Reading a minibinder's interface with ribonuclease H

The target is ribonuclease H from leotiomyceta: MVYFMVFYVDGGCLRNGYDDAIGAASAVLMTRGNTYYYKTRHLDNWDYTPTNQRAEMTAIIMALEWALQKYEGLNGYPRLAVKIHSDSRWAIGCMTEWIYRWSQNGWQNARGNYVANRDLIEEASGLDDRVRGLGTVEYIWVPRERNKNADQHCREALDKQLWDGK

The starting design is a 64-residue minibinder: MTAMEPFAEGSWFIVSPDPDGMYNVTFFDPDRPTVTYNLSEEELRAALSDEDAETLLRLLREQQ

Structure prediction before any mutation:
Amino acid sequence: MVYFMVFYVDGGCLRNGYDDAIGAASAVLMTRGNTYYYKTRHLDNWDYTPTNQRAEMTAIIMALEWALQKYEGLNGYPRLAVKIHSDSRWAIGCMTEWIYRWSQNGWQNARGNYVANRDLIEEASGLDDRVRGLGTVEYIWVPRERNKNADQHCREALDKQLWDGK
Amino acid sequence: MTAMEPFAEGSWFIVSPDPDGMYNVTFFDPDRPTVTYNLSEEELRAALSDEDAETLLRLLREQQ
Repeated sequence: MVYFMVFYVDGGCLRNGYDDAIGAASAVLMTRGNTYYYKTRHLDNWDYTPTNQRAEMTAIIMALEWALQKYEGLNGYPRLAVKIHSDSRWAIGCMTEWIYRWSQNGWQNARGNYVANRDLIEEASGLDDRVRGLGTVEYIWVPRERNKNADQHCREALDKQLWDGK
Repeated sequence: MTAMEPFAEGSWFIVSPDPDGMYNVTFFDPDRPTVTYNLSEEELRAALSDEDAETLLRLLREQQ
């Protein structure tokens, strides 16, 4: 038995690079007939100022968590086939190449410092390992014009954050 | 709006082999009851991309 899931994800950040930046992430789970479920998440600013990169990685984490949550509700121990589409070349590059290098070198860049956004990327890497232990996960780049549903829900989550005064 | 092949666009579904060498494919929909199709391997391959069909059939074989 194989459980097949297709996700589209997006992350966004208003006032990126400023102390008052706000961030949000969205994940879209595709269903038949061009319909879908979606989830959104606000980025906390307790320990880290939100950025576009942090929002994009949070979106990937959301899809991986959602796949594992769905698996926990299933009987018969199915295998997973998960596809995650993102319009972030940086986030795709992290998940398809850089996590394998960083996990072997102690998560350090060429200068001997921990890689930027290590906390989120390491979390995503752990979730990726769990999904790969159950089957497959594939990260697919798409242009923004083919990611409109995830983009729209991400923008809605950012707008709601502004109106709520957070 | 054009009707679209659910498999060709990527969808949320479960595939279970049956003893007759067929495949039970169950789709989940937000606003409708779940639906199950009983497909041959030929029908299953026709409904998926070559890559998705190869991934799916490989994972099913690994469970046996």

The site is made mostly of strands. The binder's first strand pairs with target Val2 and Phe4, its loops meet target Tyr3 and Arg32, and its second helix lies across target Met1, Val2, Arg79 and Lys83. Residues belong to the binder unless marked as the target's.

Every structure and binding effect here is computed, not measured. Each trial mutates the reference, meaning the best design so far.

Trial 1. How does a variant with Arg32 to Asp, Glu51 to Ile and Asp52 to Leu fare against the starting design?

Result: It is predicted to fare worse. Arg32 in a loop and Glu51 in the helix sit near like charges, while Asp52 forms a salt bridge with target Lys83. Losing that bridge may outweigh any relief from repulsion, but the variant cannot be placed reliably.

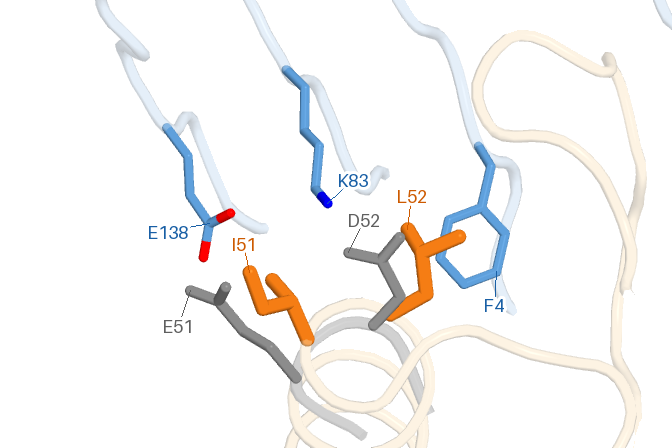
Asp52 to Leu and Glu51 to Ile, with old side chains gray, new ones orange, and target Phe4, Lys83 and Glu138 blue. These views use one predicted model apiece and draw its polar contacts as dashes; the discussion ignores those that don't recur across predictions.

Trial 2. Is binding preserved with Ser11 to Phe?

Result: Yes, predicted binding is essentially preserved. This loop serine only grazes the target around Met30 to Arg32, and the much larger ring does no more.

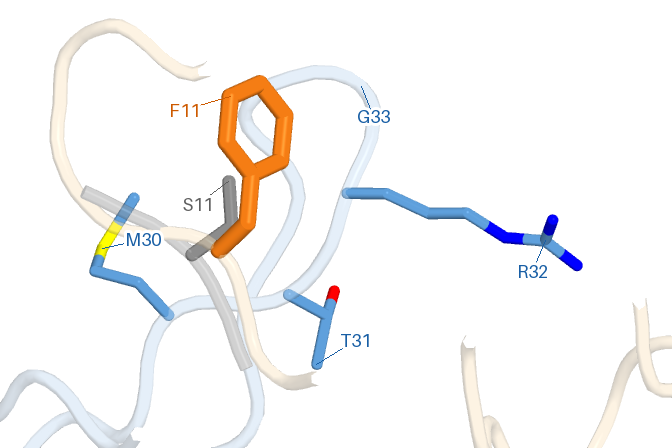
Ser11 to Phe beside target Met30, Thr31 and Arg32.

Trial 3. Does Ser11 to Leu make a tighter or a looser binder?

Result: Neither; computed affinity roughly matches the reference. Leucine also skims the surface, suggesting that hydrophobic bulk finds no pocket here.

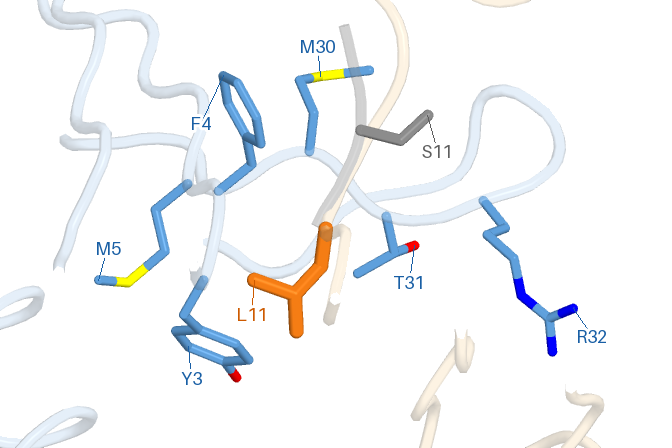
Ser11 to Leu near target Phe4, Met30 and Arg32.

Trial 4. Does Phe27 to Leu help or harm binding?

Result: Neither, really, in the prediction. Both side chains rest against target Arg32 from the second strand, so the aromatic ring seems dispensable.

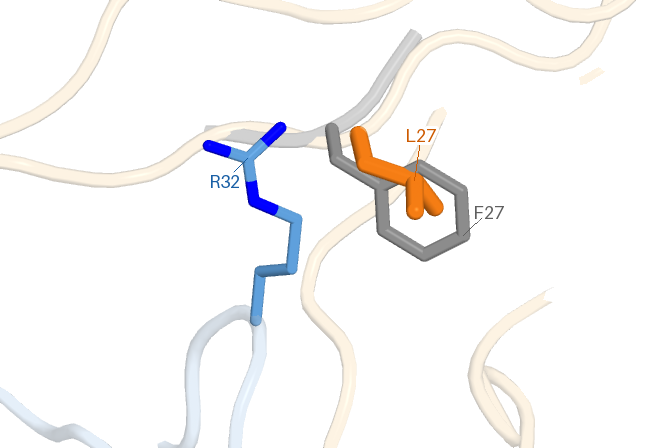
Phe27 to Leu beside target Arg32.

Trial 5. What do Val35 to Trp, Arg58 to Asn and Gln63 to Tyr do to affinity?

Result: Predicted affinity decreases. Val35 and Arg58 hardly reach the target, but Gln63, at the helix end, hydrogen-bonds to the backbone of target Met1 and Tyr77. Replacing it is a plausible cost, though no mutation is isolated and the new arrangement is uncertain.

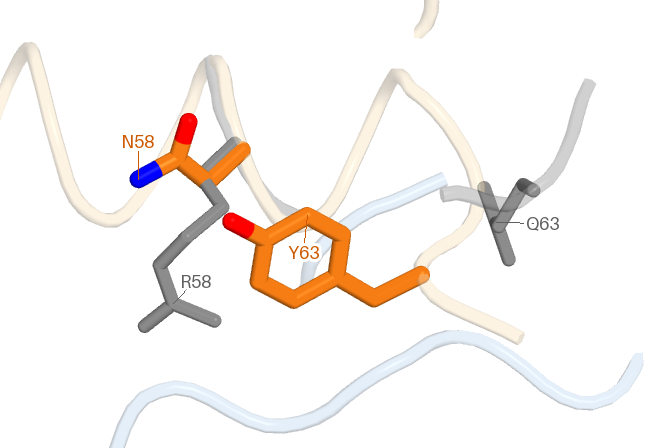
Gln63 to Tyr and Arg58 to Asn, with the old binder laid onto the new pose.

Trial 6. After Asp52 to Glu, does the binder bind more or less avidly?

Result: Less avidly, the model suggests. Aspartate fits against target Phe4 and pairs with target Lys83. Glutamate keeps the charge but adds a carbon, so length probably matters, although there is no dependable bound structure to show why.

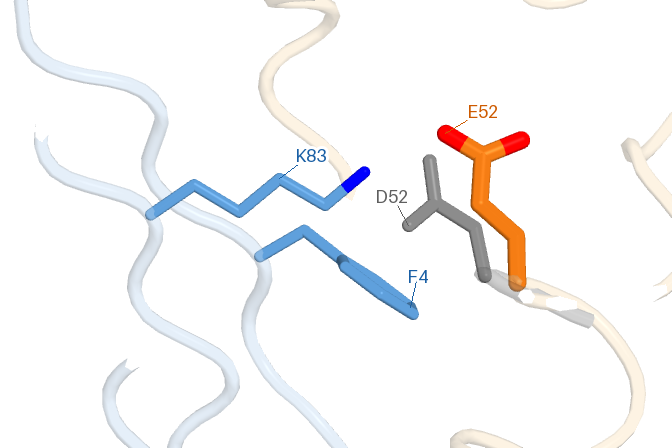
Asp52 to Glu with target Phe4 and Lys83.

Trial 7. How does Arg32 to Glu compare with the reference?

Result: It is predicted to fare about equally. The mutation removes a positive charge near the target's own Arg32, but the glutamate finds no lasting partner.

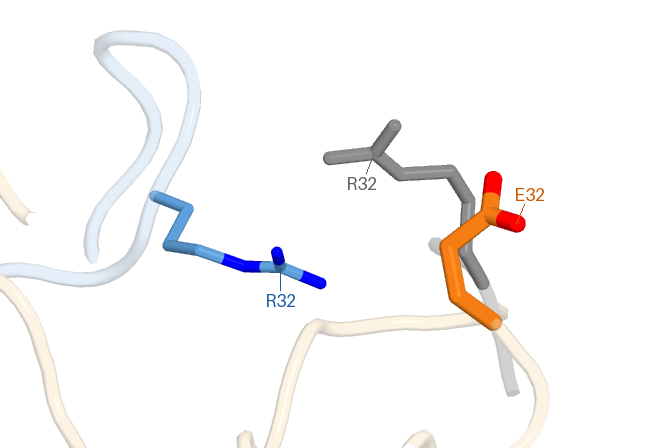
Binder Arg32 to Glu near target Arg32.

Trial 8. Does binding hold up with Ile14 to Val?

Result: Yes, modelled binding is essentially preserved. Though one carbon smaller, valine still lies against target Met1 and Tyr3 from the first strand. The starting design remains the reference.

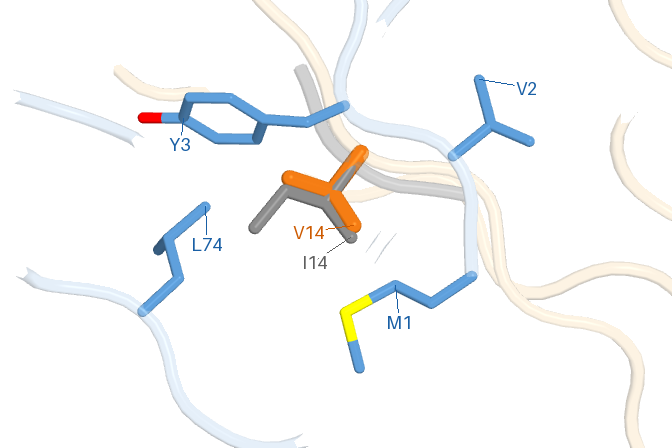
Ile14 to Val with target Met1, Val2, Tyr3 and Leu74.

Trial 9. Is the Trp12 to Glu variant a tighter or a looser binder?

Result: Far tighter, by prediction. The loop tryptophan leans on target Tyr3, Thr31, Tyr37 and Lys70. Glutamate keeps the hydrogen bonds to target Tyr3 and the target Met30 backbone, and forms a salt bridge with that lysine. An acid seems to suit these polar neighbours better than a bulky ring. Glu12 is carried forward in the new reference.

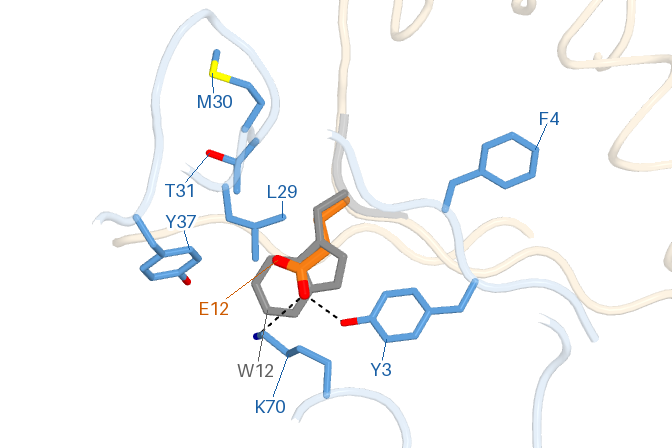
Trp12 to Glu among target Tyr3, Met30, Tyr37 and Lys70.

Trial 10. Do Glu12 to Arg, Phe13 to Leu and Asp29 to Glu help or harm?

Result: They greatly harm predicted binding. Leu13 retains the strand pairing with target Phe4, and Glu29 the salt bridge with target Arg32. Arg12 is the likeliest cause, since it loses the hydrogen bonds of Glu12 and brings a positive charge close to target Lys70.

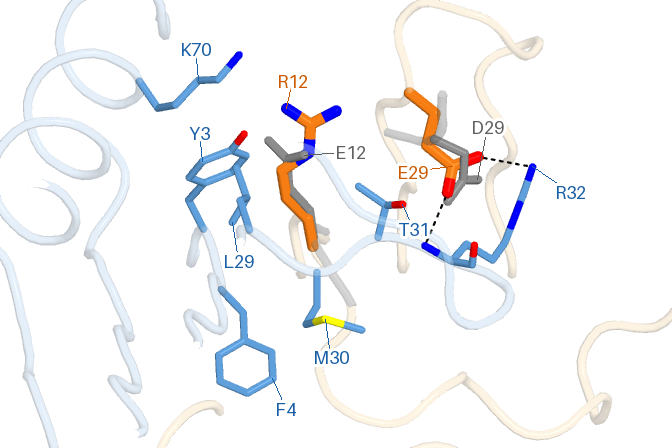
Glu12 to Arg and Asp29 to Glu with target Tyr3, Arg32 and Lys70.

Trial 11. How do Val15 to Ile, Val35 to Asp and Leu56 to Phe affect affinity?

Result: There is no discernible effect on computed affinity. Ile15 adds packing against target Phe4, Asp35 gains a salt bridge with target Arg32, and Phe56 covers target Val2 and Phe4 as leucine does. The contacts do not explain why these additions bring no gain.

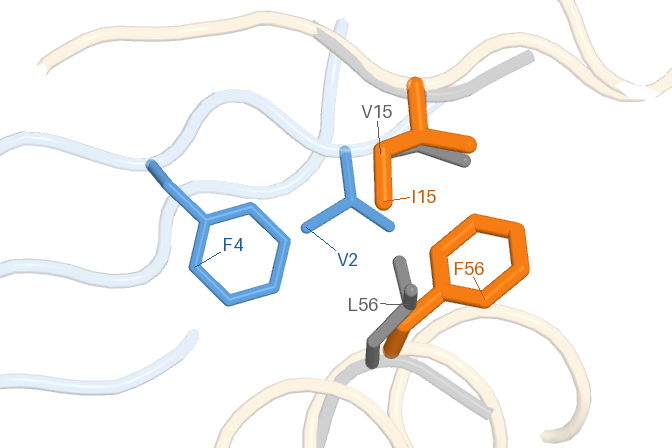
Leu56 to Phe and Val15 to Ile beside target Val2 and Phe4.

Trial 12. After Glu12 to His, Val15 to Lys and Val35 to Lys, is binding more or less avid?

Result: Far less avid, as modelled. His12 takes over the backbone pairing with target Phe4 from Phe13, and Lys15 loses the pairing with target Val2, suggesting that the strand slips. The contacts of Glu12 vanish, and Lys35 lies against the positive target Arg32. Any of the three mutations could contribute.

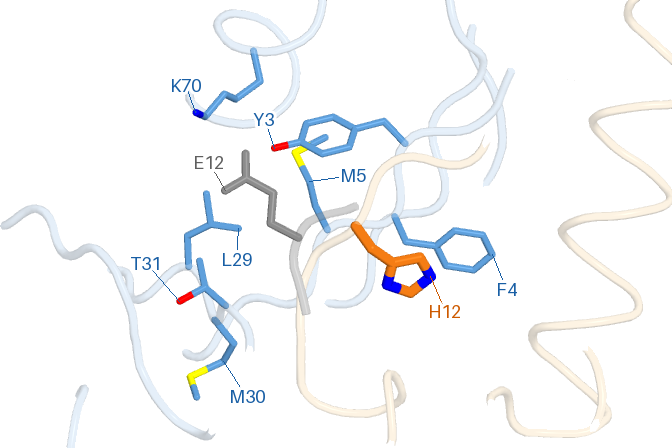
Glu12 to His with target Tyr3, Phe4, Met30 and Lys70.

Trial 13. How does Glu12 to Ile fare against the reference?

Result: It is predicted to fare far worse. Isoleucine touches target Tyr3, Leu29 and Thr31, but the hydrogen bonds and salt bridge are gone. Hydrophobic packing appears to be a poor substitute.

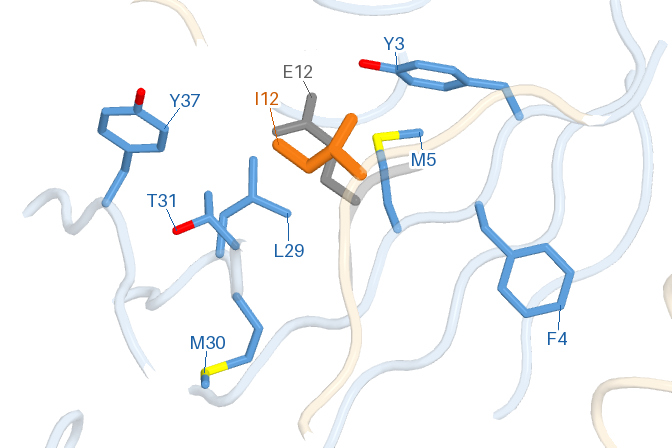
Glu12 to Ile among target Tyr3, Leu29 and Thr31.

Trial 14. Is binding preserved with Arg58 to Ser?

Result: Yes, it is expected to stay about the same. This helix arginine only brushes target Thr136, and serine makes no steady contact, so there seems little to lose.

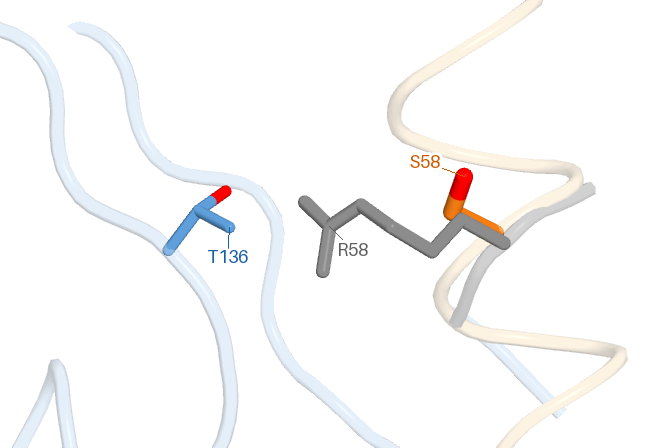
Arg58 to Ser near target Thr136.

Trial 15. Does Glu12 to Tyr tighten or loosen binding?

Result: It loosens predicted binding. Tyrosine keeps the backbone bond with target Met30 and settles against target Met5, Leu29 and Thr31. It loses the links to target Tyr3 and Lys70, again pointing to a preference for the acid.

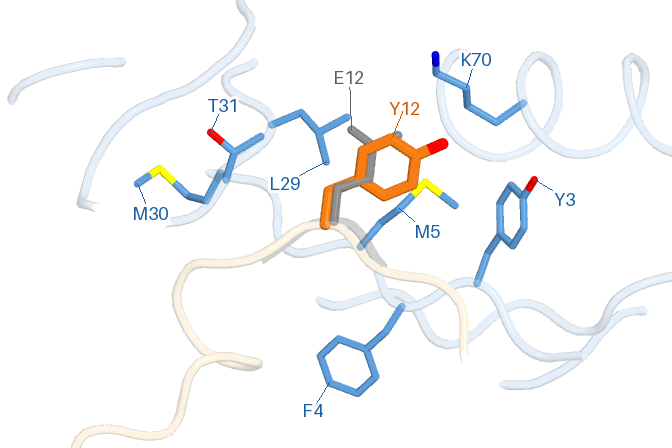
Glu12 to Tyr with target Tyr3, Met5, Leu29 and Lys70.

Trial 16. Do Ile14 to Leu, Val35 to Glu and Leu56 to Val help or harm?

Result: They help, according to the prediction. From the third strand, Glu35 forms a salt bridge with target Arg32, which valine scarcely reaches. Leu14 keeps target Met1 and Tyr3 but loses target Leu74, while Val56 keeps target Val2 but loses target Phe4. The bridge may contribute, yet Asp35 makes one in trial 11 without a net gain, so the credit stays with the set. All three mutations join the reference.

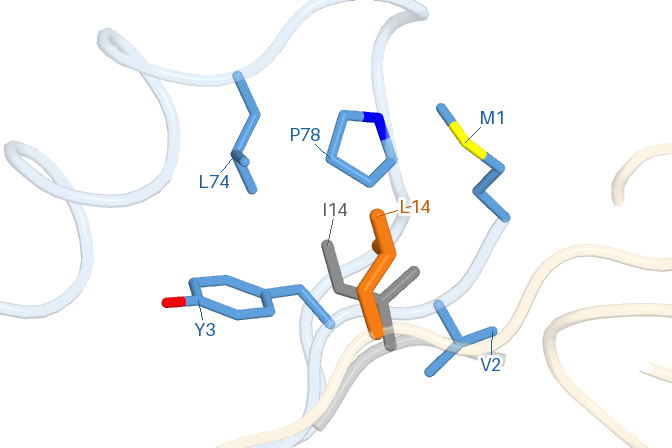
Ile14 to Leu with target Met1, Tyr3 and Leu74.

Trial 17. What does Ala8 to Leu do to affinity?

Result: Predicted affinity increases, and Leu8 is kept. Its own contacts do not explain this, as alanine only grazes target Asn34 and leucine target Phe4. The loop may settle differently, because Ser11 now meets target Thr31 and Arg32, and Glu12 meets target Met5. Glu12 also loses its salt bridge with target Lys70, so that bridge is probably not its only value.

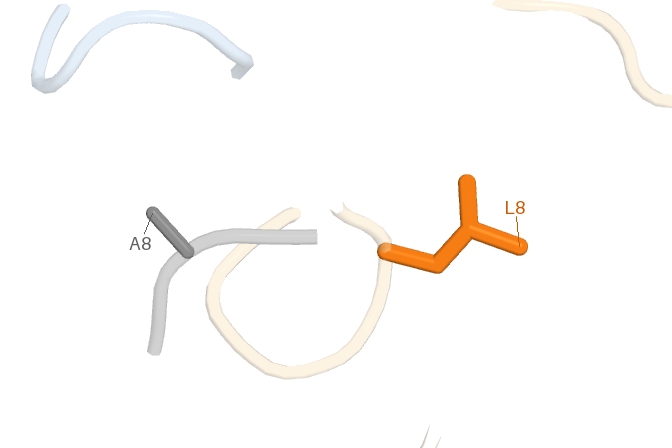
Ala8 to Leu, with the old binder superimposed on the new pose.

The best design overall carries Leu8, Glu12, Leu14, Glu35 and Val56, and is predicted to bind far better than the start: MTAMEPFLEGSEFLVSPDPDGMYNVTFFDPDRPTETYNLSEEELRAALSDEDAETVLRLLREQQ

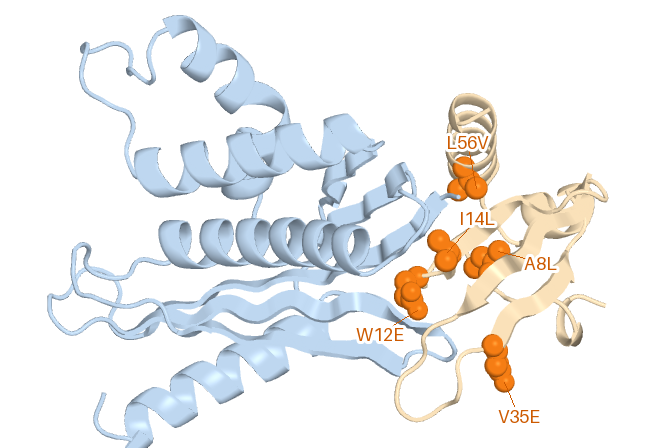
The final complex, with the target pale blue, the binder pale orange and the side chains that differ from the start as orange spheres.

The predictions favor a binder whose first strand pairs with target Phe4 and Val2 through positions 13 and 15, with hydrophobic side chains at 13 to 15, 56, 59 and 60 covering target Met1 to Phe4. The clearest preference is glutamate at 12, hydrogen-bonded to target Tyr3. In the best design, acids also face the target's positive charges: Asp29 and Glu35 at target Arg32, Asp52 at target Lys83, and Glu62 at target Arg79. Leucine is favored at 8, perhaps indirectly, while the single mutations at 11, 27, 32 and 58 make little difference.

The predictions argue against aromatic or hydrophobic residues at 12 and a longer acid at 52. Less certainly, since the mutations come in groups, they also disfavor arginine at 12, lysines at 15 and 35, and replacing Gln63.